An arginine, long and positively charged, sits on a helix of the phosphocarrier protein HPr, near a glutamine and several aliphatic side chains. HPr was the target of this nanobody design run.

Target sequence: MTAHETTALVPEGVGLHARPAALFVQKAAGFTSTIRLTCGDRTADGKSILGVLQLGASAGSQVTIQAEGGDAKEAAEQLADFIREIA

Starting nanobody: EVQLVESGGGVVQPGGSLRLSCAASGFTISKYIMYWYRQAAGIERELIASINPNGETEYVDSVKGRFTISRDNSENTMYLQMNSLRAEDTGLYYCATYITVRSRLEEVWGQGTLVTVSS

Predicted structure:
């Protein structure tokens, strides 16, 4: 509808570094919603590879995903699941 | 079979220019985020530029203003125009993307093309 927010814990032992970040951004680009990520005090566009890398979401940190648009619920939920399943 | 092939690398003097090409086969480049990476000796491969399906581009600060990423969808080819080259730009340049093949995200990389900036 308009907005959906969810949070995901980045698994221990892995962070949103180069490879997981690129995969995340590719998945995020498949949704029409705007995607905003927050980790601590940092915020990034979830469709920006540089933004996601600079977010610095290390293992064990909590990432908030805010989606806004027609597919916001699916985007937030699927992107959160992606983060939780990073191996 | 999906494939990326880089070309256009070579030896150039500082301040010179080169244009790299990344020819894609087996998929349509305009449907995916396409990336340029480079790797200097003894250093991890680093992202330097990207272009998304909408044509929006991003660059790391070290190349912003000097490098321009573009693509020609009719030739299924991505380019990297490199101007004002410096010695620190020396390295192996790769194009890459992530595509869906049989419901799995697959990493696709080229073989790399060598750029040497040397007087």
């Amino acid at each position: 509808m308009t907005a959906h927010e969810t949070t995901a814990l980045v698994p221990e032992g892995v962070g949103l570094h180069a490879r997981p970040a690129a995969l995340f951004v590719q998945k995020a680009a498949g949704f029409t919603s705007t995607i905003r990520l927050t980790c601590g005090d940092r915020t990034a566009d979830g469709k920006s590879i540089l933004g996601v890398l600079q977010l610095g979401a290390s293992a064990g940190s909590q990432v908030t995903i805010q989606a806004e648009g027609g597919d916001a619920k699916e985007a937030a939920e699927q992107l959160a699941d992606f983060i939780r399943e990073i191996a | 079979e999906v494939q990326l092939v880089e070309s256009g690398g070579g030896v150039v003097q500082p301040g010179g220019s080169l244009r790299l090409s990344c020819a894609a086969s087996g998929f349509t480049i305009s449907k995916y985020i396409m990336y340029w990476y480079r790797q200097a000796a003894g250093i991890e491969r680093e992202l330097i530029a990207s272009i998304n399906p909408n044509g929006e581009t991003e660059y790391v600060d070290s190349v912003k203003g000097r490098f321009t990423i573009s693509r020609d969808n009719s030739e299924n080819t991505m380019y990297l125009q490199m101007n004002s080259l410096r010695a620190e730009d020396t390295g192996l340049y790769y194009c890459a993307t992530y595509i869906t093949v049989r419901s799995r995200l697959e990493e696709v990389w080229g073989q790399g093309t060598l750029v040497t900036v040397s007087s």

All structures and all gains or losses in binding were computed, and none was checked by experiment. Numbering runs sequentially along each chain rather than by an antibody scheme. Substitutions are always in the nanobody, and each mutant was made from the running best and compared with it.

## Mutant 1: Y35H/L105K

Y35 in CDR1 and L105 in CDR3 had no assignable contacts, because the starting nanobody could not be placed reliably on HPr. Y35H/L105K was predicted to impair binding and was dropped. The mutant could not be placed either, so contacts offered no explanation.

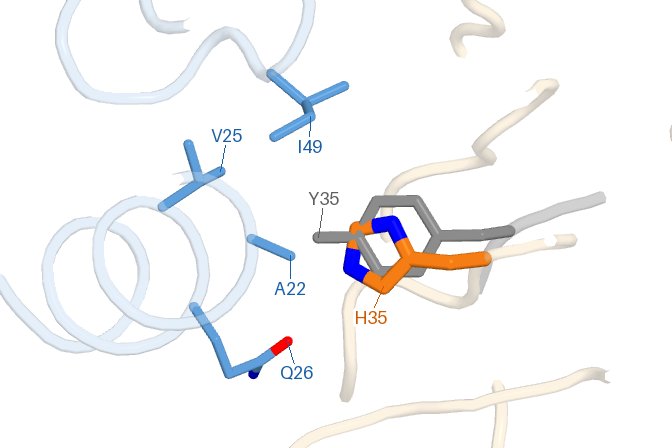
Y35H is shown near HPr A22, V25, Q26 and I49, with the old side chain gray, the new one orange and target residues blue. Only one of the repeated predictions is pictured each time, with dashes for its possible hydrogen bonds; the text goes by what most predictions agree on, which may be fewer bonds.

## Mutant 2: L105D

The same CDR3 leucine, still without a known partner, became aspartate. L105D was far superior by the score and became the running best. The nanobody now took a defined position, with D105 against HPr L23. A negative charge may suit the surroundings of HPr R19, although no salt bridge from D105 appeared.

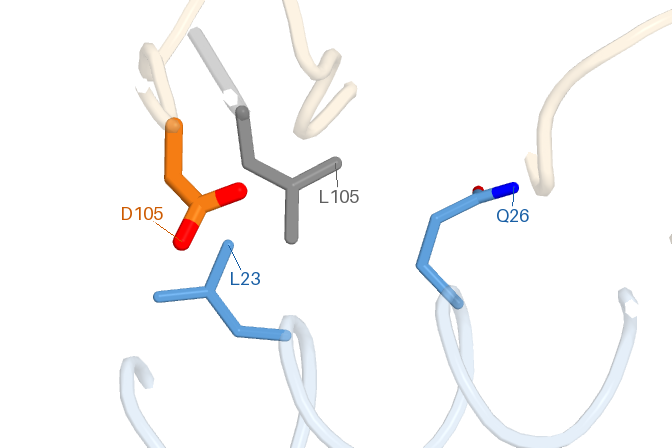
L105D is shown with HPr L23 and Q26.

## Mutant 3: Y59G/Y98T

Y59 in CDR2 grazed HPr L50, while Y98 in CDR3 lay across HPr R19, A22 and L23. Replacing both was predicted to impair binding severely. No reliable complex remained. Threonine probably could not cover the helix as the ring had, though glycine may also have loosened CDR2.

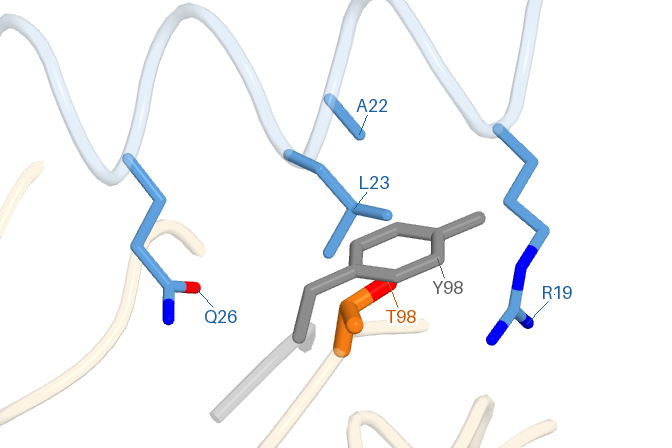
Y98T is shown with HPr R19, A22, L23 and Q26.

## Mutant 4: S50V

S50 in CDR2, in marginal contact with HPr I49, became valine. The mutant was far inferior by the score and had no dependable placement. Even beside a hydrophobic target residue, there may have been too little room for a branched side chain.

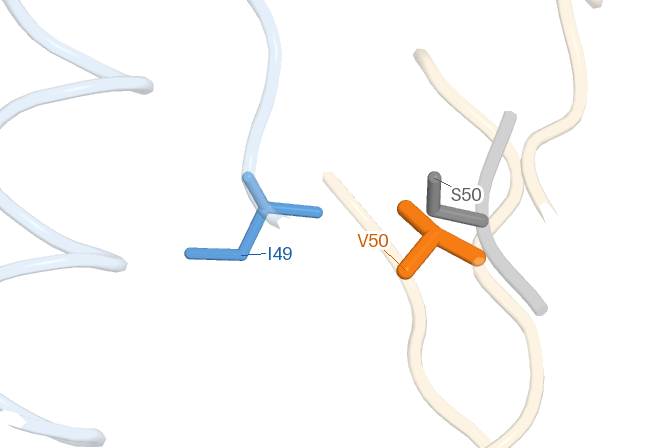
S50V appears beside HPr I49.

## Mutant 5: I29F/E56S

Neither I29 in CDR1 nor E56 in CDR2 touched HPr consistently. I29F/E56S was predicted to improve binding, and both substitutions were carried forward. The new residues also lacked steady contacts, but nanobody D105 gained a backbone hydrogen bond to HPr R19. The benefit may have been indirect, through loop shape, and could not be assigned to either substitution.

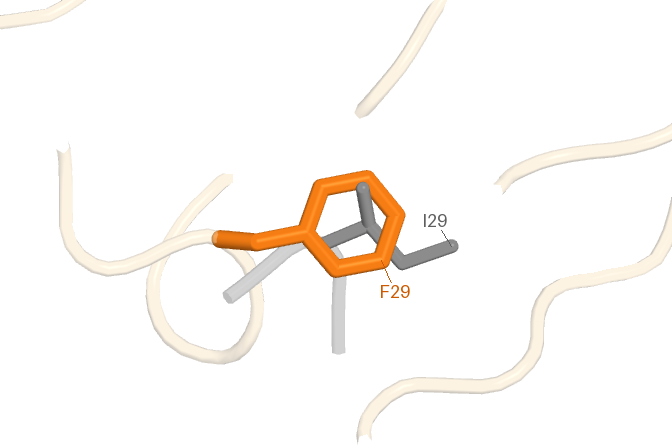
I29F is shown with no target residue near enough to draw.

## Mutant 6: R102G

R102 in CDR3, which had no lasting contact with HPr, became glycine. Predicted binding was essentially unchanged, and the running best kept its arginine. Glycine found no partner either, suggesting that this side chain mattered little to the interface.

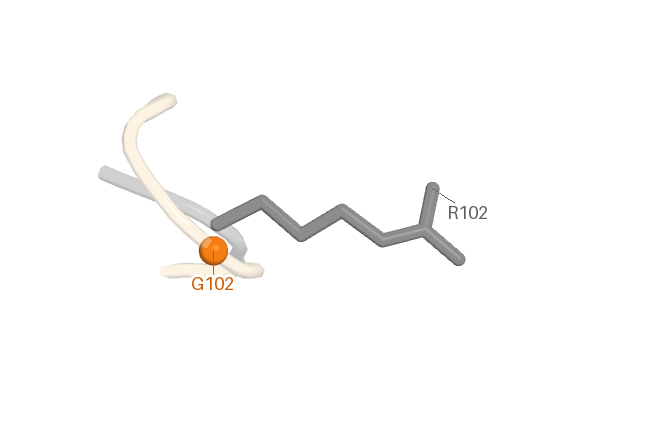
R102G is shown with no HPr residue in drawing range.

## Mutant 7: D105T

Threonine replaced D105, which rested on HPr L23 and made a backbone hydrogen bond to HPr R19. By the score, D105T was far inferior. T105 kept the packing but lost the hydrogen bond. Removing the charge or adding a branch near the backbone may have unsettled CDR3.

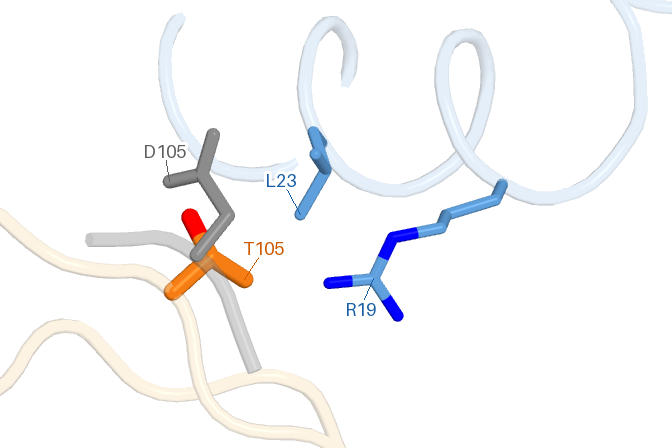
D105T appears with HPr R19 and L23.

## Mutant 8: Y32S/Y98D

Y32 in CDR1 leaned on HPr Q26, and Y98 covered HPr R19, A22 and L23. Y32S/Y98D was predicted to impair binding greatly. The nanobody no longer had a credible position, plausibly because short polar side chains could not replace the aromatic surfaces along the helix.

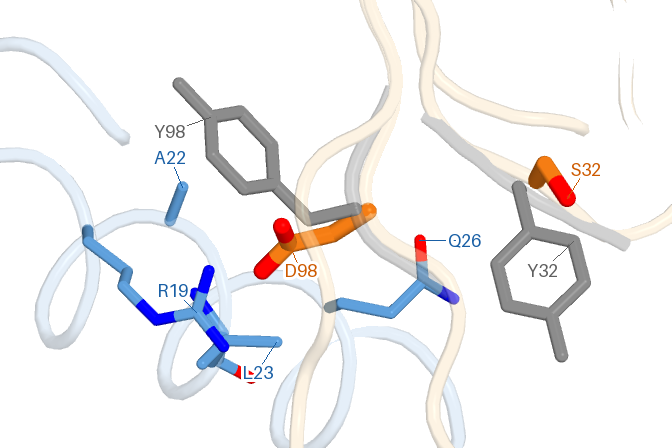
Y98D and Y32S are overlaid on the earlier design's pose, with HPr R19, A22, L23 and Q26.

## Mutant 9: I33Y/E58W/E107W

I33 in CDR1 touched HPr V25 and Q26, with a backbone hydrogen bond to the latter. E58 in CDR2 lay against HPr S48 and L50 and hydrogen-bonded to S48 and the I49 backbone. E107 in CDR3 formed a salt bridge with HPr R19. Making all three aromatic gave a mutant far inferior by the score. It could not be placed with confidence, perhaps owing to both crowding and lost polar bonds.

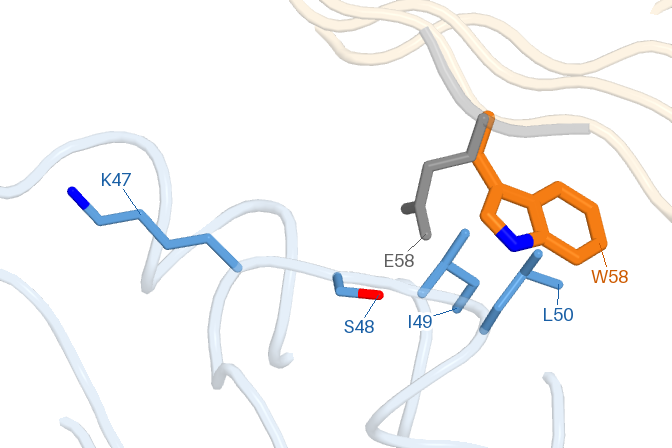
E58W is overlaid on the earlier design's pose, with HPr K47, S48, I49 and L50.

## Mutant 10: P53I/E106V/E107V

P53 in CDR2 had no steady partner, E106 in CDR3 brushed HPr R19, and E107 held the salt bridge to that arginine. Together, the substitutions were predicted to improve binding, and all three entered the running best. I53 settled against HPr A29, both valines only skimmed R19, and nanobody N52 gained a hydrogen bond to the HPr K47 backbone. The salt bridge was thus dispensable in this combination, possibly because the new CDR2 contacts outweighed it.

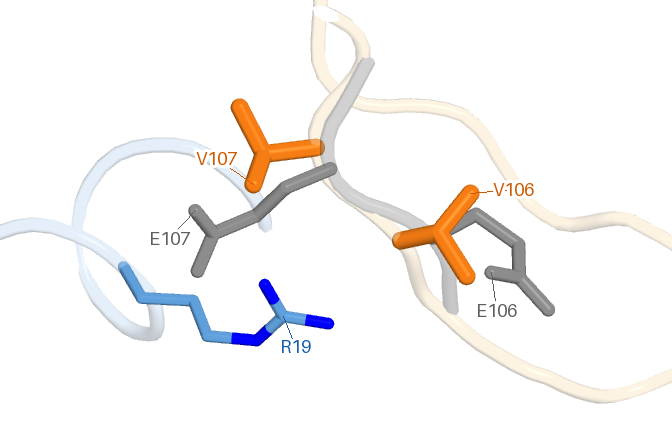
E107V and E106V are shown with HPr R19.

## Mutant 11: I53Q/V106Y

I53 sat against HPr A29, and V106 lightly touched HPr R19. I53Q/V106Y was inferior by the score. Q53 only grazed HPr Q26 and A29, and Y106 had no stable contact. Nanobody Y32 also lost its packing against Q26, and N52 its bond to HPr K47. A polar residue probably suited the alanine less well, though the tyrosine may have contributed.

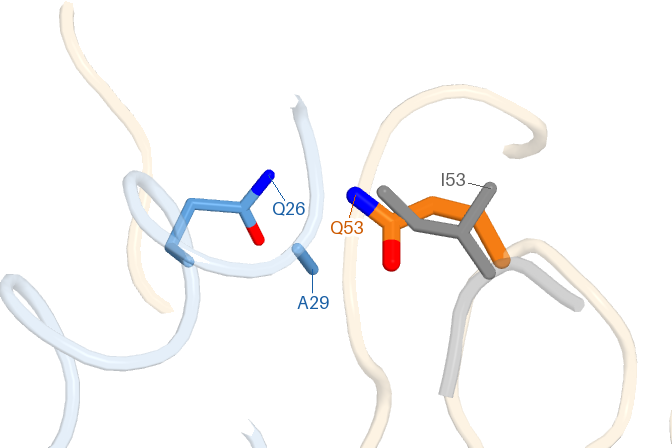
I53Q appears with HPr Q26 and A29.

## Mutant 12: Y35F

Y35F removed the hydroxyl from a ring that rested on HPr I49. This was predicted to impair binding. F35 still met I49, and nanobody I33 even gained contact with HPr A29, so the contacts did not explain the loss.

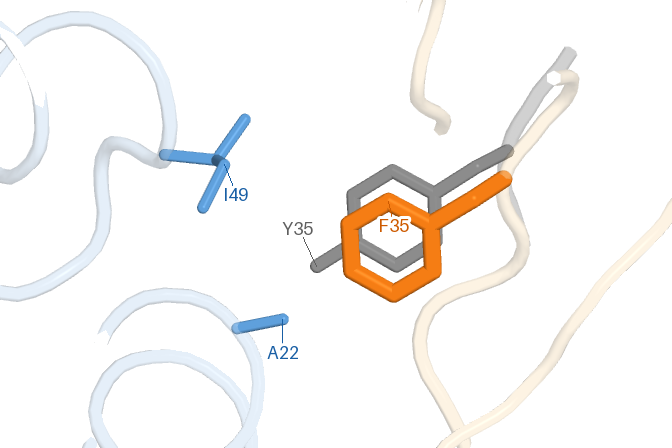
Y35F is shown with HPr A22 and I49.

## Mutant 13: Y35W/E58I

Y35 contacted HPr I49, and E58 hydrogen-bonded to the same target loop. Y35W/E58I proved far inferior by the score. No trustworthy complex emerged. Isoleucine cannot make glutamate's side-chain hydrogen bonds, and tryptophan may have been too large, but the effects were not separable.

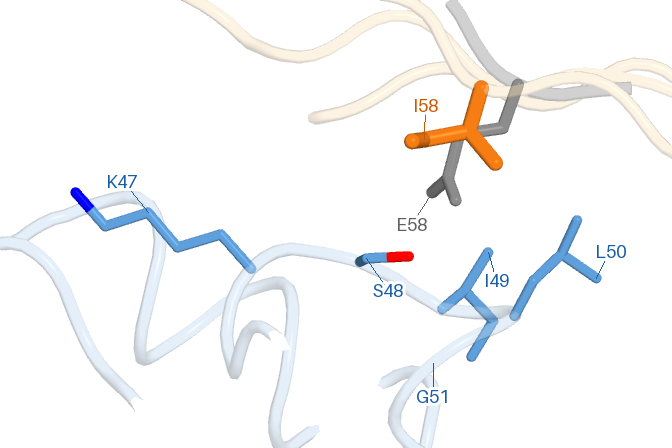
E58I is shown with HPr K47, S48, I49, L50 and G51.

## Mutant 14: N52W

Tryptophan replaced N52, the CDR2 residue bonded to the HPr K47 backbone. The substitution was predicted to impair binding sharply. W52 lay against HPr V25, A29 and K47, but the hydrogen bond disappeared, as did the packing of nanobody I33 against HPr Q26. The ring apparently gained surface at the expense of a more precise fit.

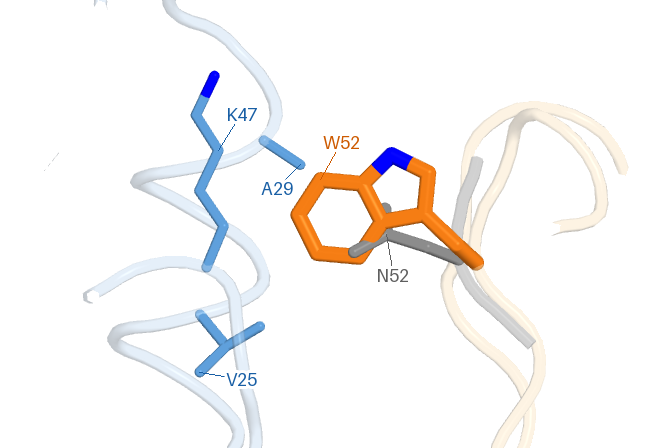
N52W appears with HPr V25, A29 and K47.

## Mutant 15: K31R/Y98I

K31 in CDR1 made a backbone hydrogen bond to HPr Q26, and Y98 spanned HPr R19, A22 and L23. By the score, K31R/Y98I was inferior. R31 preserved the bond, while I98 reached A22 and L23 but not R19. That shorter reach was a likely cause, although Y98I was not tested alone.

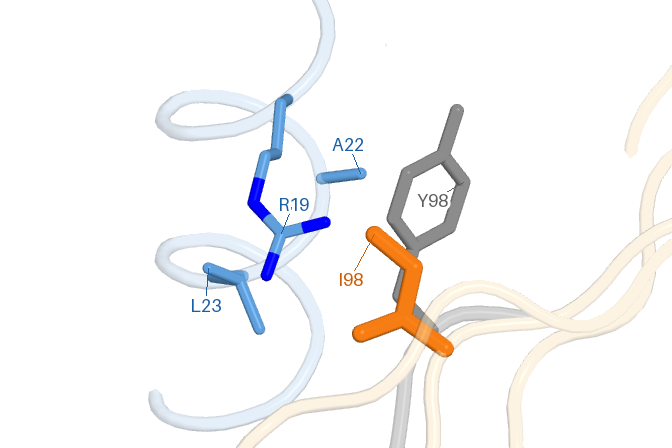
Y98I is shown with HPr R19, A22 and L23.

## Mutant 16: Y32L

Leucine replaced Y32, whose ring lay against HPr Q26. This single substitution was predicted to impair binding greatly. L32 scarcely reached the glutamine, suggesting that a flat ring fitted there better than a branched aliphatic group.

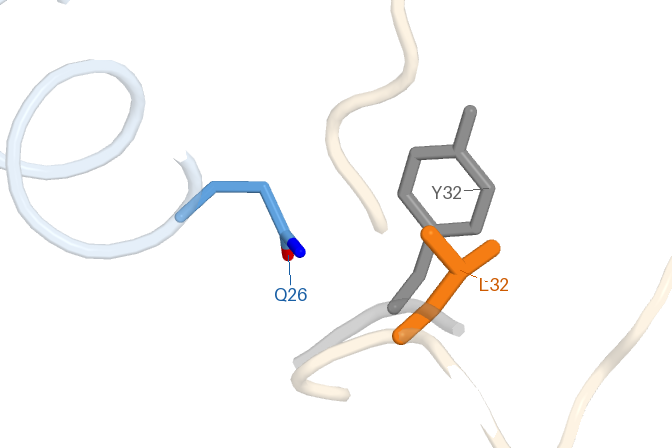
Y32L appears beside HPr Q26.

## Mutant 17: Y32L/E58W/V106Y

Y32 touched HPr Q26, E58 held the target's S48 to L50 stretch, and V106 brushed HPr R19. The triple mutant was far inferior by the score and lacked a reliable placement. Y32L alone had already been very costly, so the share of the other substitutions remained unclear.

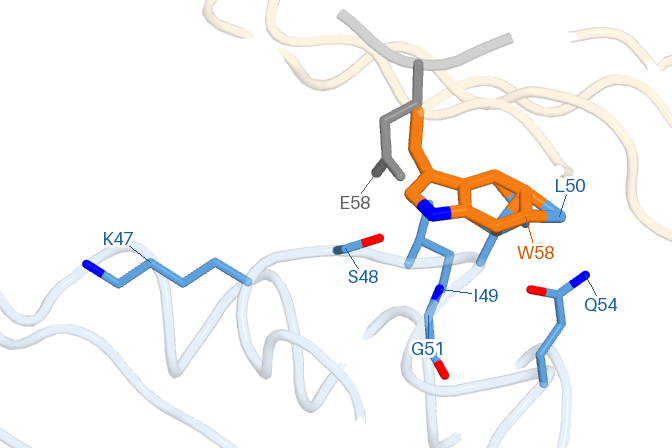
E58W is shown with HPr K47, S48, I49, L50, G51 and Q54.

## Mutant 18: D105V

Valine replaced D105, the partner of HPr R19 and L23. D105V was predicted to impair binding severely. V105 retained both the backbone hydrogen bond and the packing, so contacts did not account for the result. Since leucine and threonine had also fared much worse than aspartate, its charge or compact shape probably mattered.

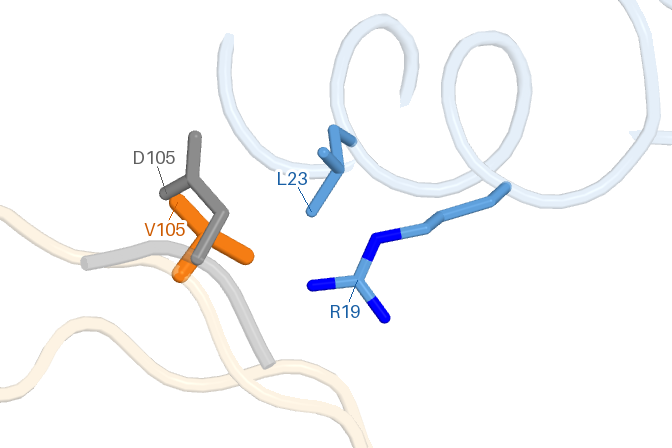
D105V appears with HPr R19 and L23.

## Mutant 19: I33L/Y35M/Y59W

I33 engaged HPr V25 and Q26, Y35 met HPr I49, and Y59 skimmed HPr L50. The mutant was far inferior by the score. L33 kept its Q26 contacts but lost V25, M35 moved from I49 to HPr A22, and W59 remained marginal. Nanobody N52 switched its hydrogen bond from the backbone of HPr K47 to that of V25, while nanobody V60 and D105 gained packing against HPr L50 and R19, respectively. This suggested a shifted interface whose new contacts did not make up for the old.

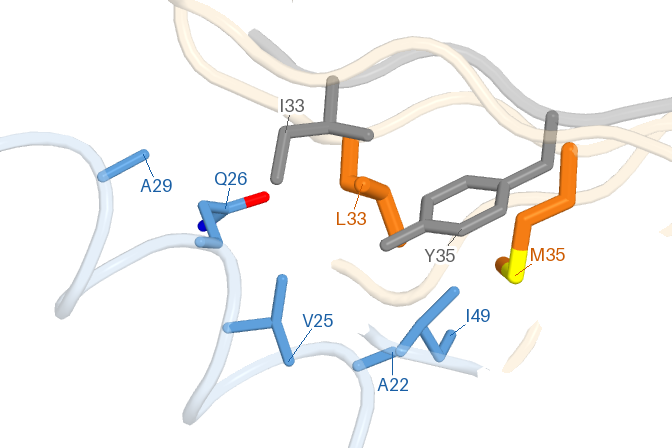
I33L and Y35M are shown with HPr A22, V25, Q26, A29 and I49.

## The overall best design

Mutant 10 was the best overall and far superior to the start by the score. It carried I29F/P53I/E56S/L105D/E106V/E107V and had a confidently modelled interface.

Final nanobody: EVQLVESGGGVVQPGGSLRLSCAASGFTFSKYIMYWYRQAAGIERELIASININGSTEYVDSVKGRFTISRDNSENTMYLQMNSLRAEDTGLYYCATYITVRSRDVVVWGQGTLVTVSS

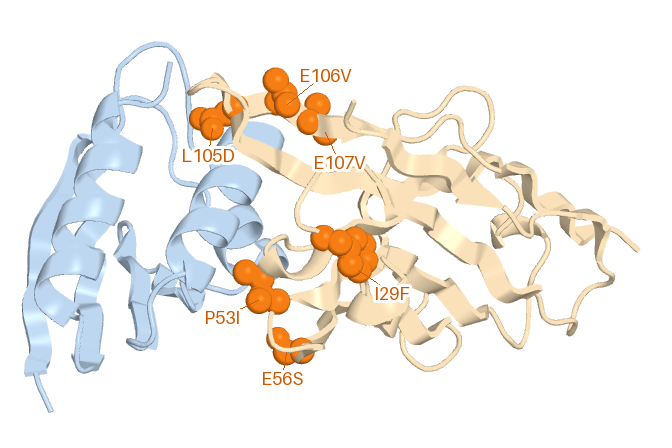
The final complex shows HPr in pale blue and the nanobody in pale orange, with side chains that differ from the start as orange spheres.

## What HPr wants from a binder

The predictions favored a binder that bridged the HPr helix from R19 to A29 and the stretch from K47 to L50. At the target's R19, A22 and L23, they favored a broad aromatic residue at nanobody position 98 and aspartate at 105, the only substitution to give a large gain by itself. Around HPr V25 and Q26, they favored the nanobody's Y32 ring and aliphatic I33, with backbone hydrogen bonds from K31 and I33. Hydrophobic I53 appeared to suit HPr A29, though it arrived with other substitutions.

Along the second stretch, the predictions favored polar nanobody residues: N52 bonding to the HPr K47 backbone, and E58 to HPr S48 and the I49 backbone. The side chain of HPr I49 was met by nanobody Y35, preferably with its hydroxyl, and framework L47, with small S50 alongside.

The predictions argued against valine at nanobody position 50, tryptophan at 52, leucine at 32, and threonine or valine at 105. Every mutant that replaced I33, E58 or Y98 also lost ground, always in combination with other changes. Neither the R102 side chain nor the E107 salt bridge appeared essential, and extra bulk was disfavored where it displaced existing hydrogen bonds and close packing.